# Side-chain substitutions in a nanobody against a bacterial four helix bundle protein

The target was a bacterial four helix bundle protein, or possibly one domain of it.

Target sequence: MDADEFKNRTRTFAIRVIRLVEALPKNQTAKVIGNQLLRCGTSVGANYRASCRAKSPADFIAKMAIVEEECDESIYWMELIAEAGLMNEKRLTDLKNEANEILSMVVASIKTARSRK

Starting nanobody, numbered sequentially along the chain: QVQLQESGGGLVQAGGSLRLSCTTSGRTSRVLVVSWFRQAPGEEREFVGAILLLAGFTYYADSVKGRFTISRDNAKNTFYLQMNSLKTEDTAVYYCAAAGGGDEFSEETYAYWGQGTQVTVSS

In silico complex, binder last:
Amino acid sequence: MDADEFKNRTRTFAIRVIRLVEALPKNQTAKVIGNQLLRCGTSVGANYRASCRAKSPADFIAKMAIVEEECDESIYWMELIAEAGLMNEKRLTDLKNEANEILSMVVASIKTARSRK
Amino acid sequence: QVQLQESGGGLVQAGGSLRLSCTTSGRTSRVLVVSWFRQAPGEEREFVGAILLLAGFTYYADSVKGRFTISRDNAKNTFYLQMNSLKTEDTAVYYCAAAGGGDEFSEETYAYWGQGTQVTVSS
Repeated sequence: MDADEFKNRTRTFAIRVIRLVEALPKNQTAKVIGNQLLRCGTSVGANYRASCRAKSPADFIAKMAIVEEECDESIYWMELIAEAGLMNEKRLTDLKNEANEILSMVVASIKTARSRK
Repeated sequence: QVQLQESGGGLVQAGGSLRLSCTTSGRTSRVLVVSWFRQAPGEEREFVGAILLLAGFTYYADSVKGRFTISRDNAKNTFYLQMNSLKTEDTAVYYCAAAGGGDEFSEETYAYWGQGTQVTVSS
């Protein structure tokens, strides 16, 4: 998995988040939680692109820490969507699994970059 | 599973150059680090250099800095170790290895290894 492949993967993830949020019920709770998921889920790829412009390993780590936070937050909002009964958990499973895969690779890359600092 | 195969080893005179190749295949989507190690007879396997794929950063052992360069082909299935200004102490079996991350200097980090290619530097 290189930078070009991961840019494409995180872009696809953002599109899937957009489609999921568009499918939420039209009530106040779904609107509030959906807006949070939309912001953080689309920010994963945006912040990864920024990390690809890093000037140093320290700069890369700082920018990737933001990607990690947005990805983990996306998982949290999807969990709340399921627990609040706003969407069937089965519909969320594949997107949550993808978010966990992205998060795992981001964390591993931060850890590796830190060994050189 | 990830398969790695080294090639390009051989006999070269001191001061010469050689390029090693590491061809990767299989399920490479979780590979985030690719490295080169070497082992001289009677020695432990030692770190030569690595590339962190998500950032594109390269790292080298002090003994090879400025002489060796890691790169990747445009098809993204082959990694190169360009070895310049070779010395007799560079004589070793060279291995490529792949991991999903971790301490790139430690051989225990790598789940996948090639079979090795012999490099012999004569004076």

All structures and binding outcomes here were computed by a structure prediction model, and none was measured experimentally.

1. Arg30Ser in CDR1 and Ala55Gly in CDR2 raised predicted affinity greatly over the starting nanobody. Arg30 had formed a salt bridge with target Glu101, hydrogen-bonded to target Ser104 and rested against target Met105, whereas serine held no lasting contact. Losing the methyl group at position 55 left little contact with target Phe60. Elsewhere, binder Glu104 gained packing against target Thr112 and a salt bridge with target Arg116, which also bonded to the backbone of binder Phe57. The smaller residues may have let the loops settle differently, though neither could be credited alone. This variant became the working design.

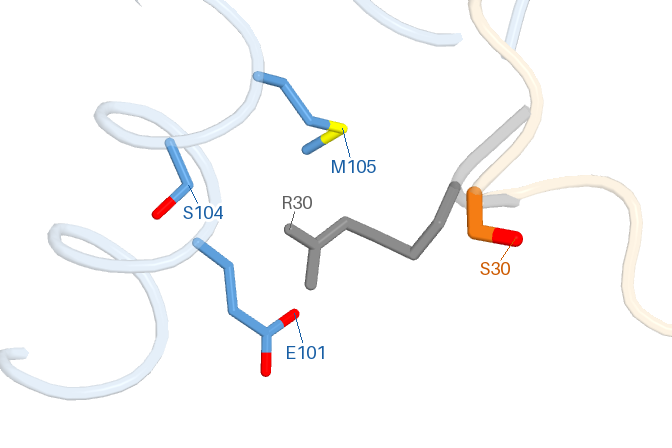
Arg30Ser beside target Glu101, Ser104 and Met105, with the old side chain gray, the new one orange and target residues blue. In every panel, a dashed line is a polar contact in that particular model; a bond that most other predictions lack is treated as absent in the text.

2. With Phe57Val and Tyr59Phe in CDR2, computed binding went down sharply. Phe57 had lain against target Ser56, Pro57 and Phe60, and Tyr59 against target Arg116. The variant could not be placed reliably on the target, so the loss of one ring and of the other's hydroxyl were only possible causes.

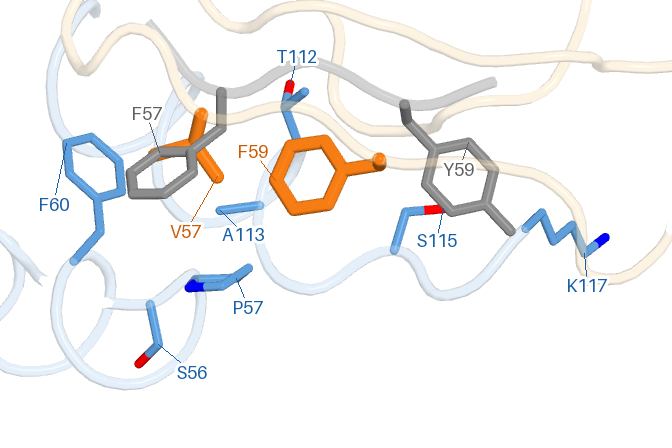
Phe57Val and Tyr59Phe near target Ser56, Pro57, Phe60 and Ala113.

3. Val31Trp in CDR1 and Gly102Ala in CDR3 left predicted affinity about level. Both positions bonded through their backbones, which may explain the tolerance: residue 31 still held target Met1, and residue 102 kept target Thr112 while adding target Ser115. Neither substitution was carried forward.

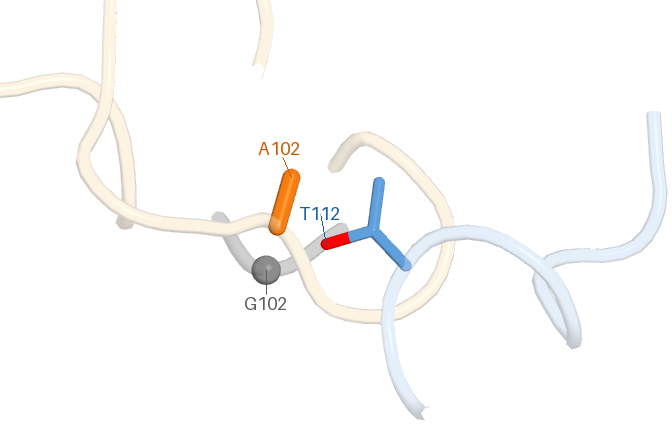
Gly102Ala beside target Thr112.

4. Phe105Tyr in CDR3 caused a large fall in predicted affinity. Phenylalanine had only grazed target Ser115 and Arg116. Tyrosine leaned on that arginine, but binder Phe57 lost its bond to it, and binder Glu104 lost packing there and at target Thr112. Accommodating the added hydroxyl seemed to cost the neighboring contacts.

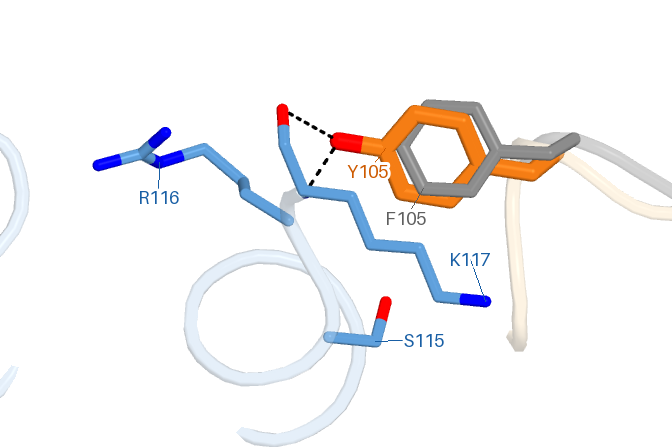
Phe105Tyr with target Ser115, Arg116 and Lys117.

5. Leu52Arg and Leu54Ile, both in CDR2, sent computed binding far down. Leu52 had covered target Ser109, Thr112 and Ala113, while Leu54 sat among target Met1, Asp2, Phe6 and Met105. No dependable arrangement of the complex emerged. A long, charged arginine could have suited the first patch poorly, or isoleucine's branching near the backbone the second.

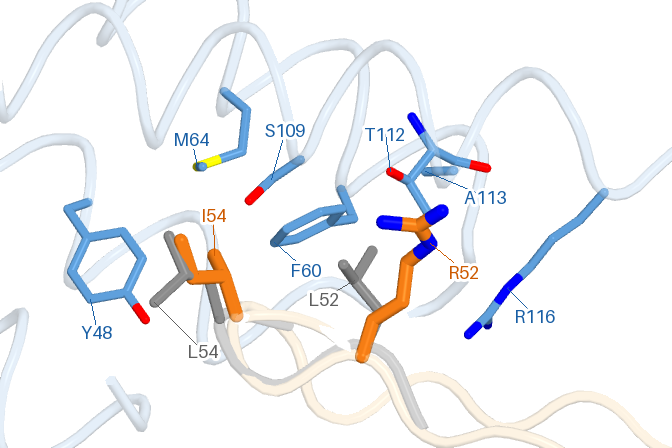
Leu52Arg and Leu54Ile, overlaid on the working design's pose, near target Tyr48, Phe60, Ser109 and Thr112.

6. Leu54Phe with Thr58Ile lowered predicted affinity steeply. Thr58, also in CDR2, had merely brushed target Arg116, whereas Leu54 combined hydrophobic packing with a backbone hydrogen bond to target Tyr48. That made the bulkier ring the likelier cause, but the variant's placement was too uncertain to tell.

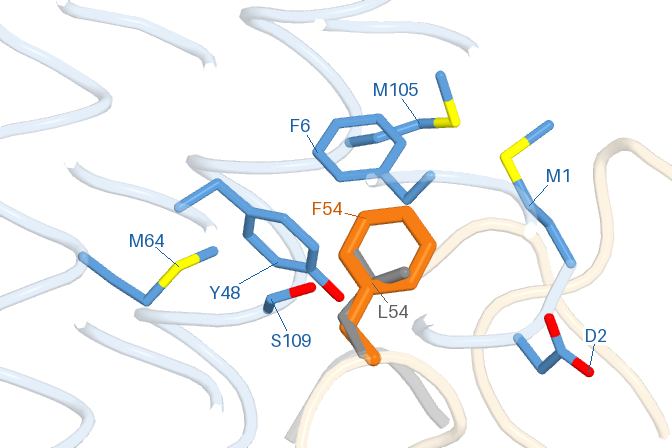
Leu54Phe among target Met1, Phe6, Tyr48 and Met105.

7. After Phe57Met and Thr58Glu, computed binding went down. Methionine still reached target Pro57 and Phe60 and added target Ala113, but gave up target Ser56 and the backbone bond to target Arg116. Glu58 found no stable partner, and binder Glu104 lost its salt bridge. A flexible chain may have been only a partial substitute for the flat ring.

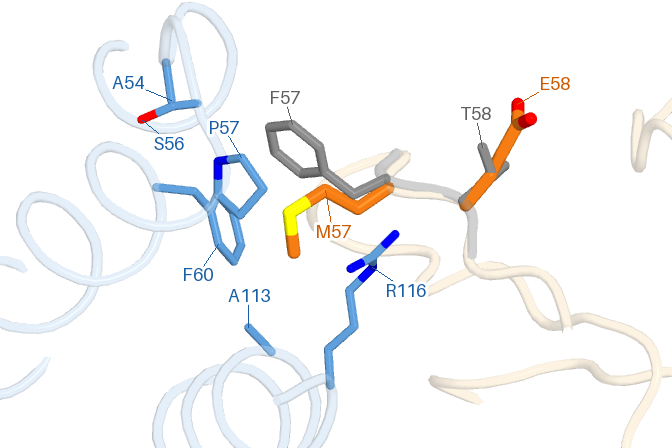
Phe57Met and Thr58Glu near target Pro57, Phe60, Ala113 and Arg116.

8. Val31Phe on its own made predicted affinity fall sharply. Its backbone bond to target Met1 survived, while binder Phe57 and Glu104, in other loops, lost contacts with target Arg116. Bulk alone was a poor explanation, since the larger tryptophan had been tolerated alongside Gly102Ala. The local contacts did not account for the result.

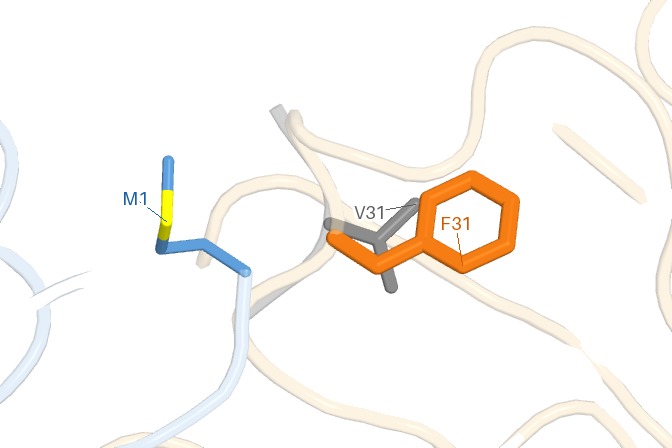
Val31Phe beside target Met1.

9. Leu54Tyr drove computed binding far down. Leucine had fitted against the nonpolar side chains of target Met1, Phe6 and Met105, and with tyrosine the complex had no trustworthy geometry. This single substitution isolated position 54, suggesting that the site accommodated a large, polar-tipped ring poorly.

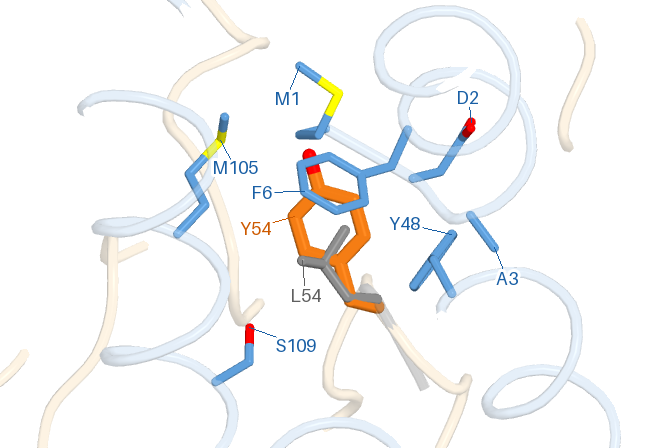
Leu54Tyr, overlaid on the working design's pose, among target Met1, Phe6, Tyr48 and Met105.

10. Pairing Phe57Val with Asp103Arg in CDR3 brought a steep fall in predicted affinity. Of the ring's former partners, valine retained only target Phe60. Asp103 had made little contact, and although Arg103 bonded through its backbone to target Ser115, it put a positive charge near target Lys111. Reduced packing and charge repulsion could both have contributed.

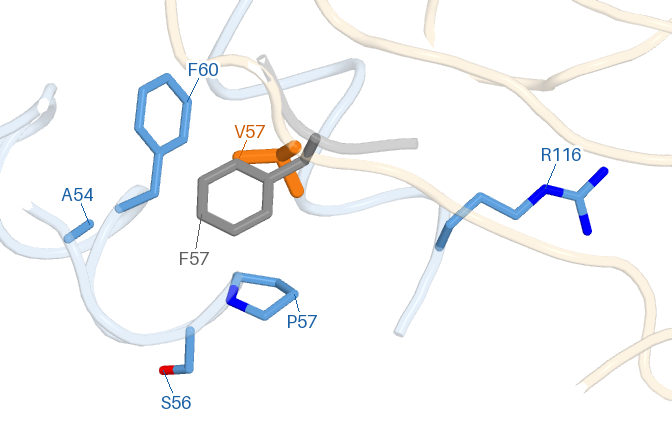
Phe57Val with target Ser56, Pro57, Phe60 and Arg116.

11. With Phe57Ser and Gly102Gln, computed binding went down by a wide margin. The prediction did not settle on a credible complex. Small, polar serine probably could not replace a ring against target Pro57 and Phe60, and glutamine may have disturbed the backbone that bonded to target Thr112.

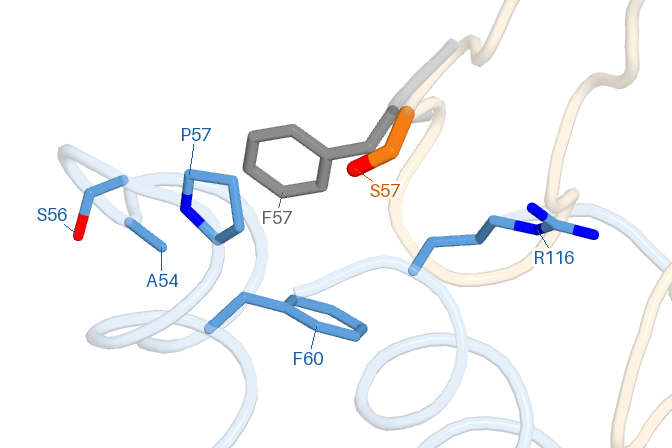
Phe57Ser near target Ser56, Pro57 and Phe60.

12. Ser29Trp in CDR1 lowered predicted affinity greatly. Serine had scarcely met target Met1 and Met105, and tryptophan gained a backbone bond to the former. However, binder Phe57 and Glu104 lost their hold on target Arg116, hinting that the large residue shifted how the nanobody sat.

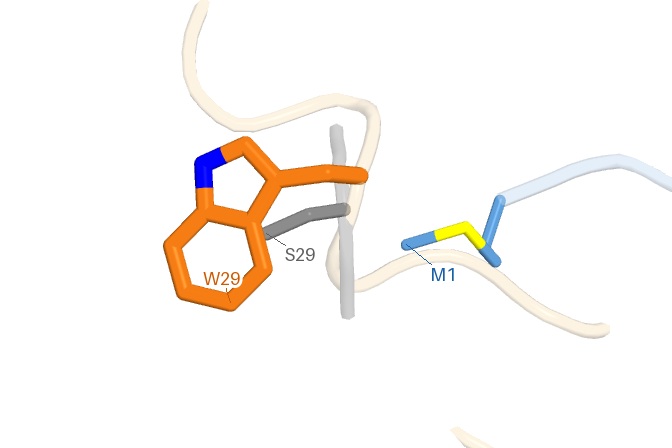
Ser29Trp beside target Met1.

13. Leu54Met and Thr58Gln took computed binding down. Methionine preserved packing with target Met1, Phe6 and Met105 and the backbone bond to target Tyr48, but lost target Asp2, while Gln58 made no persistent contact. The drop was smaller than in the other position 54 variants, perhaps because flexible methionine approximated leucine's shape more closely.

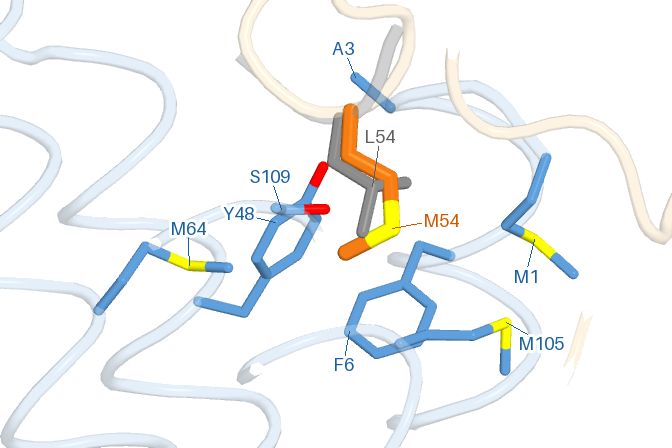
Leu54Met among target Met1, Phe6, Tyr48 and Met105.

14. When Gly102Gln was combined with Phe105Asn, predicted affinity fell sharply. Neither new CDR3 residue engaged the target consistently. The backbone bond from position 102 to target Thr112 disappeared, as did the salt bridge from binder Glu104 to target Arg116. Either substitution might have reshaped the loop, and the working design remained variant 1.

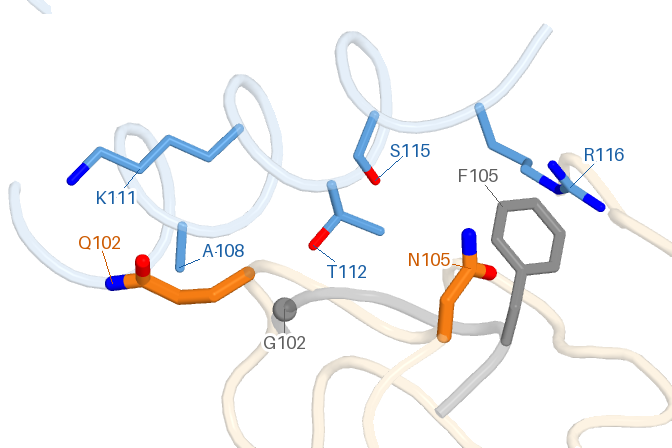
Gly102Gln and Phe105Asn near target Lys111, Thr112, Ser115 and Arg116.

15. Glu104Gln in CDR3 made computed binding go up. The neutral amide gave up the salt bridge with target Arg116, but stayed against target Thr112 and hydrogen-bonded both to its backbone and to target Ser115. Unlike a carboxylate, an amide can donate hydrogen bonds, which probably suited this helix end. Binder Val33, Phe57 and Phe105 also gained packing. Binder Phe57 lost its bond to target Arg116, so that loss alone was unlikely to explain the earlier falls. The substitution joined the working design.

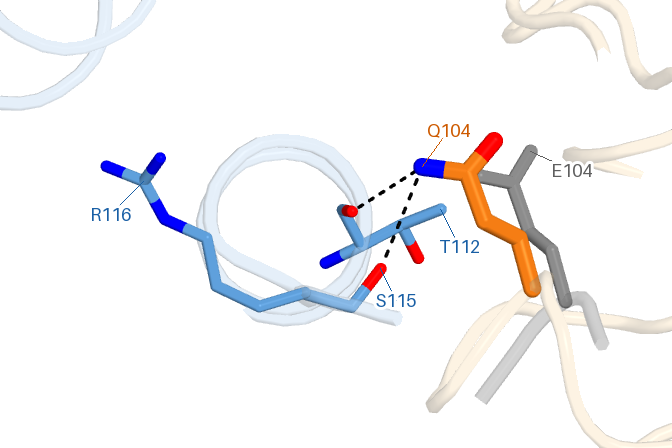
Glu104Gln with target Thr112, Ser115 and Arg116.

16. With Asp103Asn and Gln104Met, predicted affinity rose. Where aspartate had made only glancing contact, Asn103 hydrogen-bonded to the backbone of target Arg116. Met104 gave up glutamine's side-chain bonds, lay against target Thr112 and Ser115, and bonded to that serine through its own backbone. The pair may have divided hydrogen bonding and packing between them, though their effects were not separated. Both were kept.

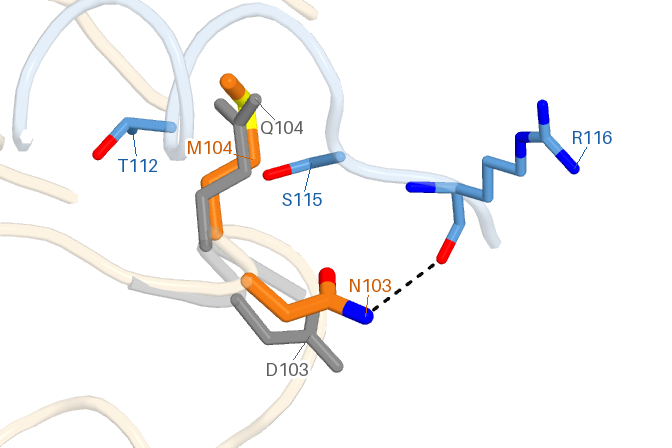
Asp103Asn and Gln104Met with target Thr112, Ser115 and Arg116.

The best design overall was variant 16, which carried Arg30Ser, Ala55Gly, Asp103Asn and Glu104Met and had far higher predicted affinity than the starting nanobody.

Its sequence: QVQLQESGGGLVQAGGSLRLSCTTSGRTSSVLVVSWFRQAPGEEREFVGAILLLGGFTYYADSVKGRFTISRDNAKNTFYLQMNSLKTEDTAVYYCAAAGGGNMFSEETYAYWGQGTQVTVSS

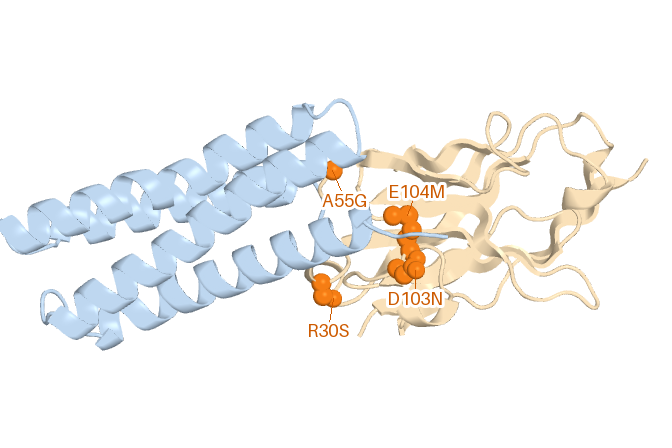
The whole final complex, with the target pale blue, the binder pale orange and side chains that differ from the start as orange spheres.

For this target, the predictions favored a hydrophobic CDR2: Leu52 against the helix bearing target Ser109, Thr112 and Ala113, Leu54 among target Met1, Phe6 and Met105, and aromatic Phe57 over target Pro57 and Phe60. The evidence was most direct for Leu54, since the other two were changed only in pairs. CDR1 backbone bonds to target Met1 and salt bridges from framework Arg72 and Lys76 to target Asp2 also persisted in the final model, although the framework was never varied.

The predictions also favored small residues at binder positions 30 and 55, taken together. In CDR3 they preferred glycine or possibly alanine at 102, uncharged asparagine and methionine at 103 and 104, and phenylalanine at 105. They argued against tryptophan at 29, phenylalanine at 31 and tyrosine at 54 or 105. On the less certain evidence of paired substitutions, they also disfavored arginine at 52 or 103, isoleucine, phenylalanine or methionine at 54, glutamine at 102, and removing the ring at 57.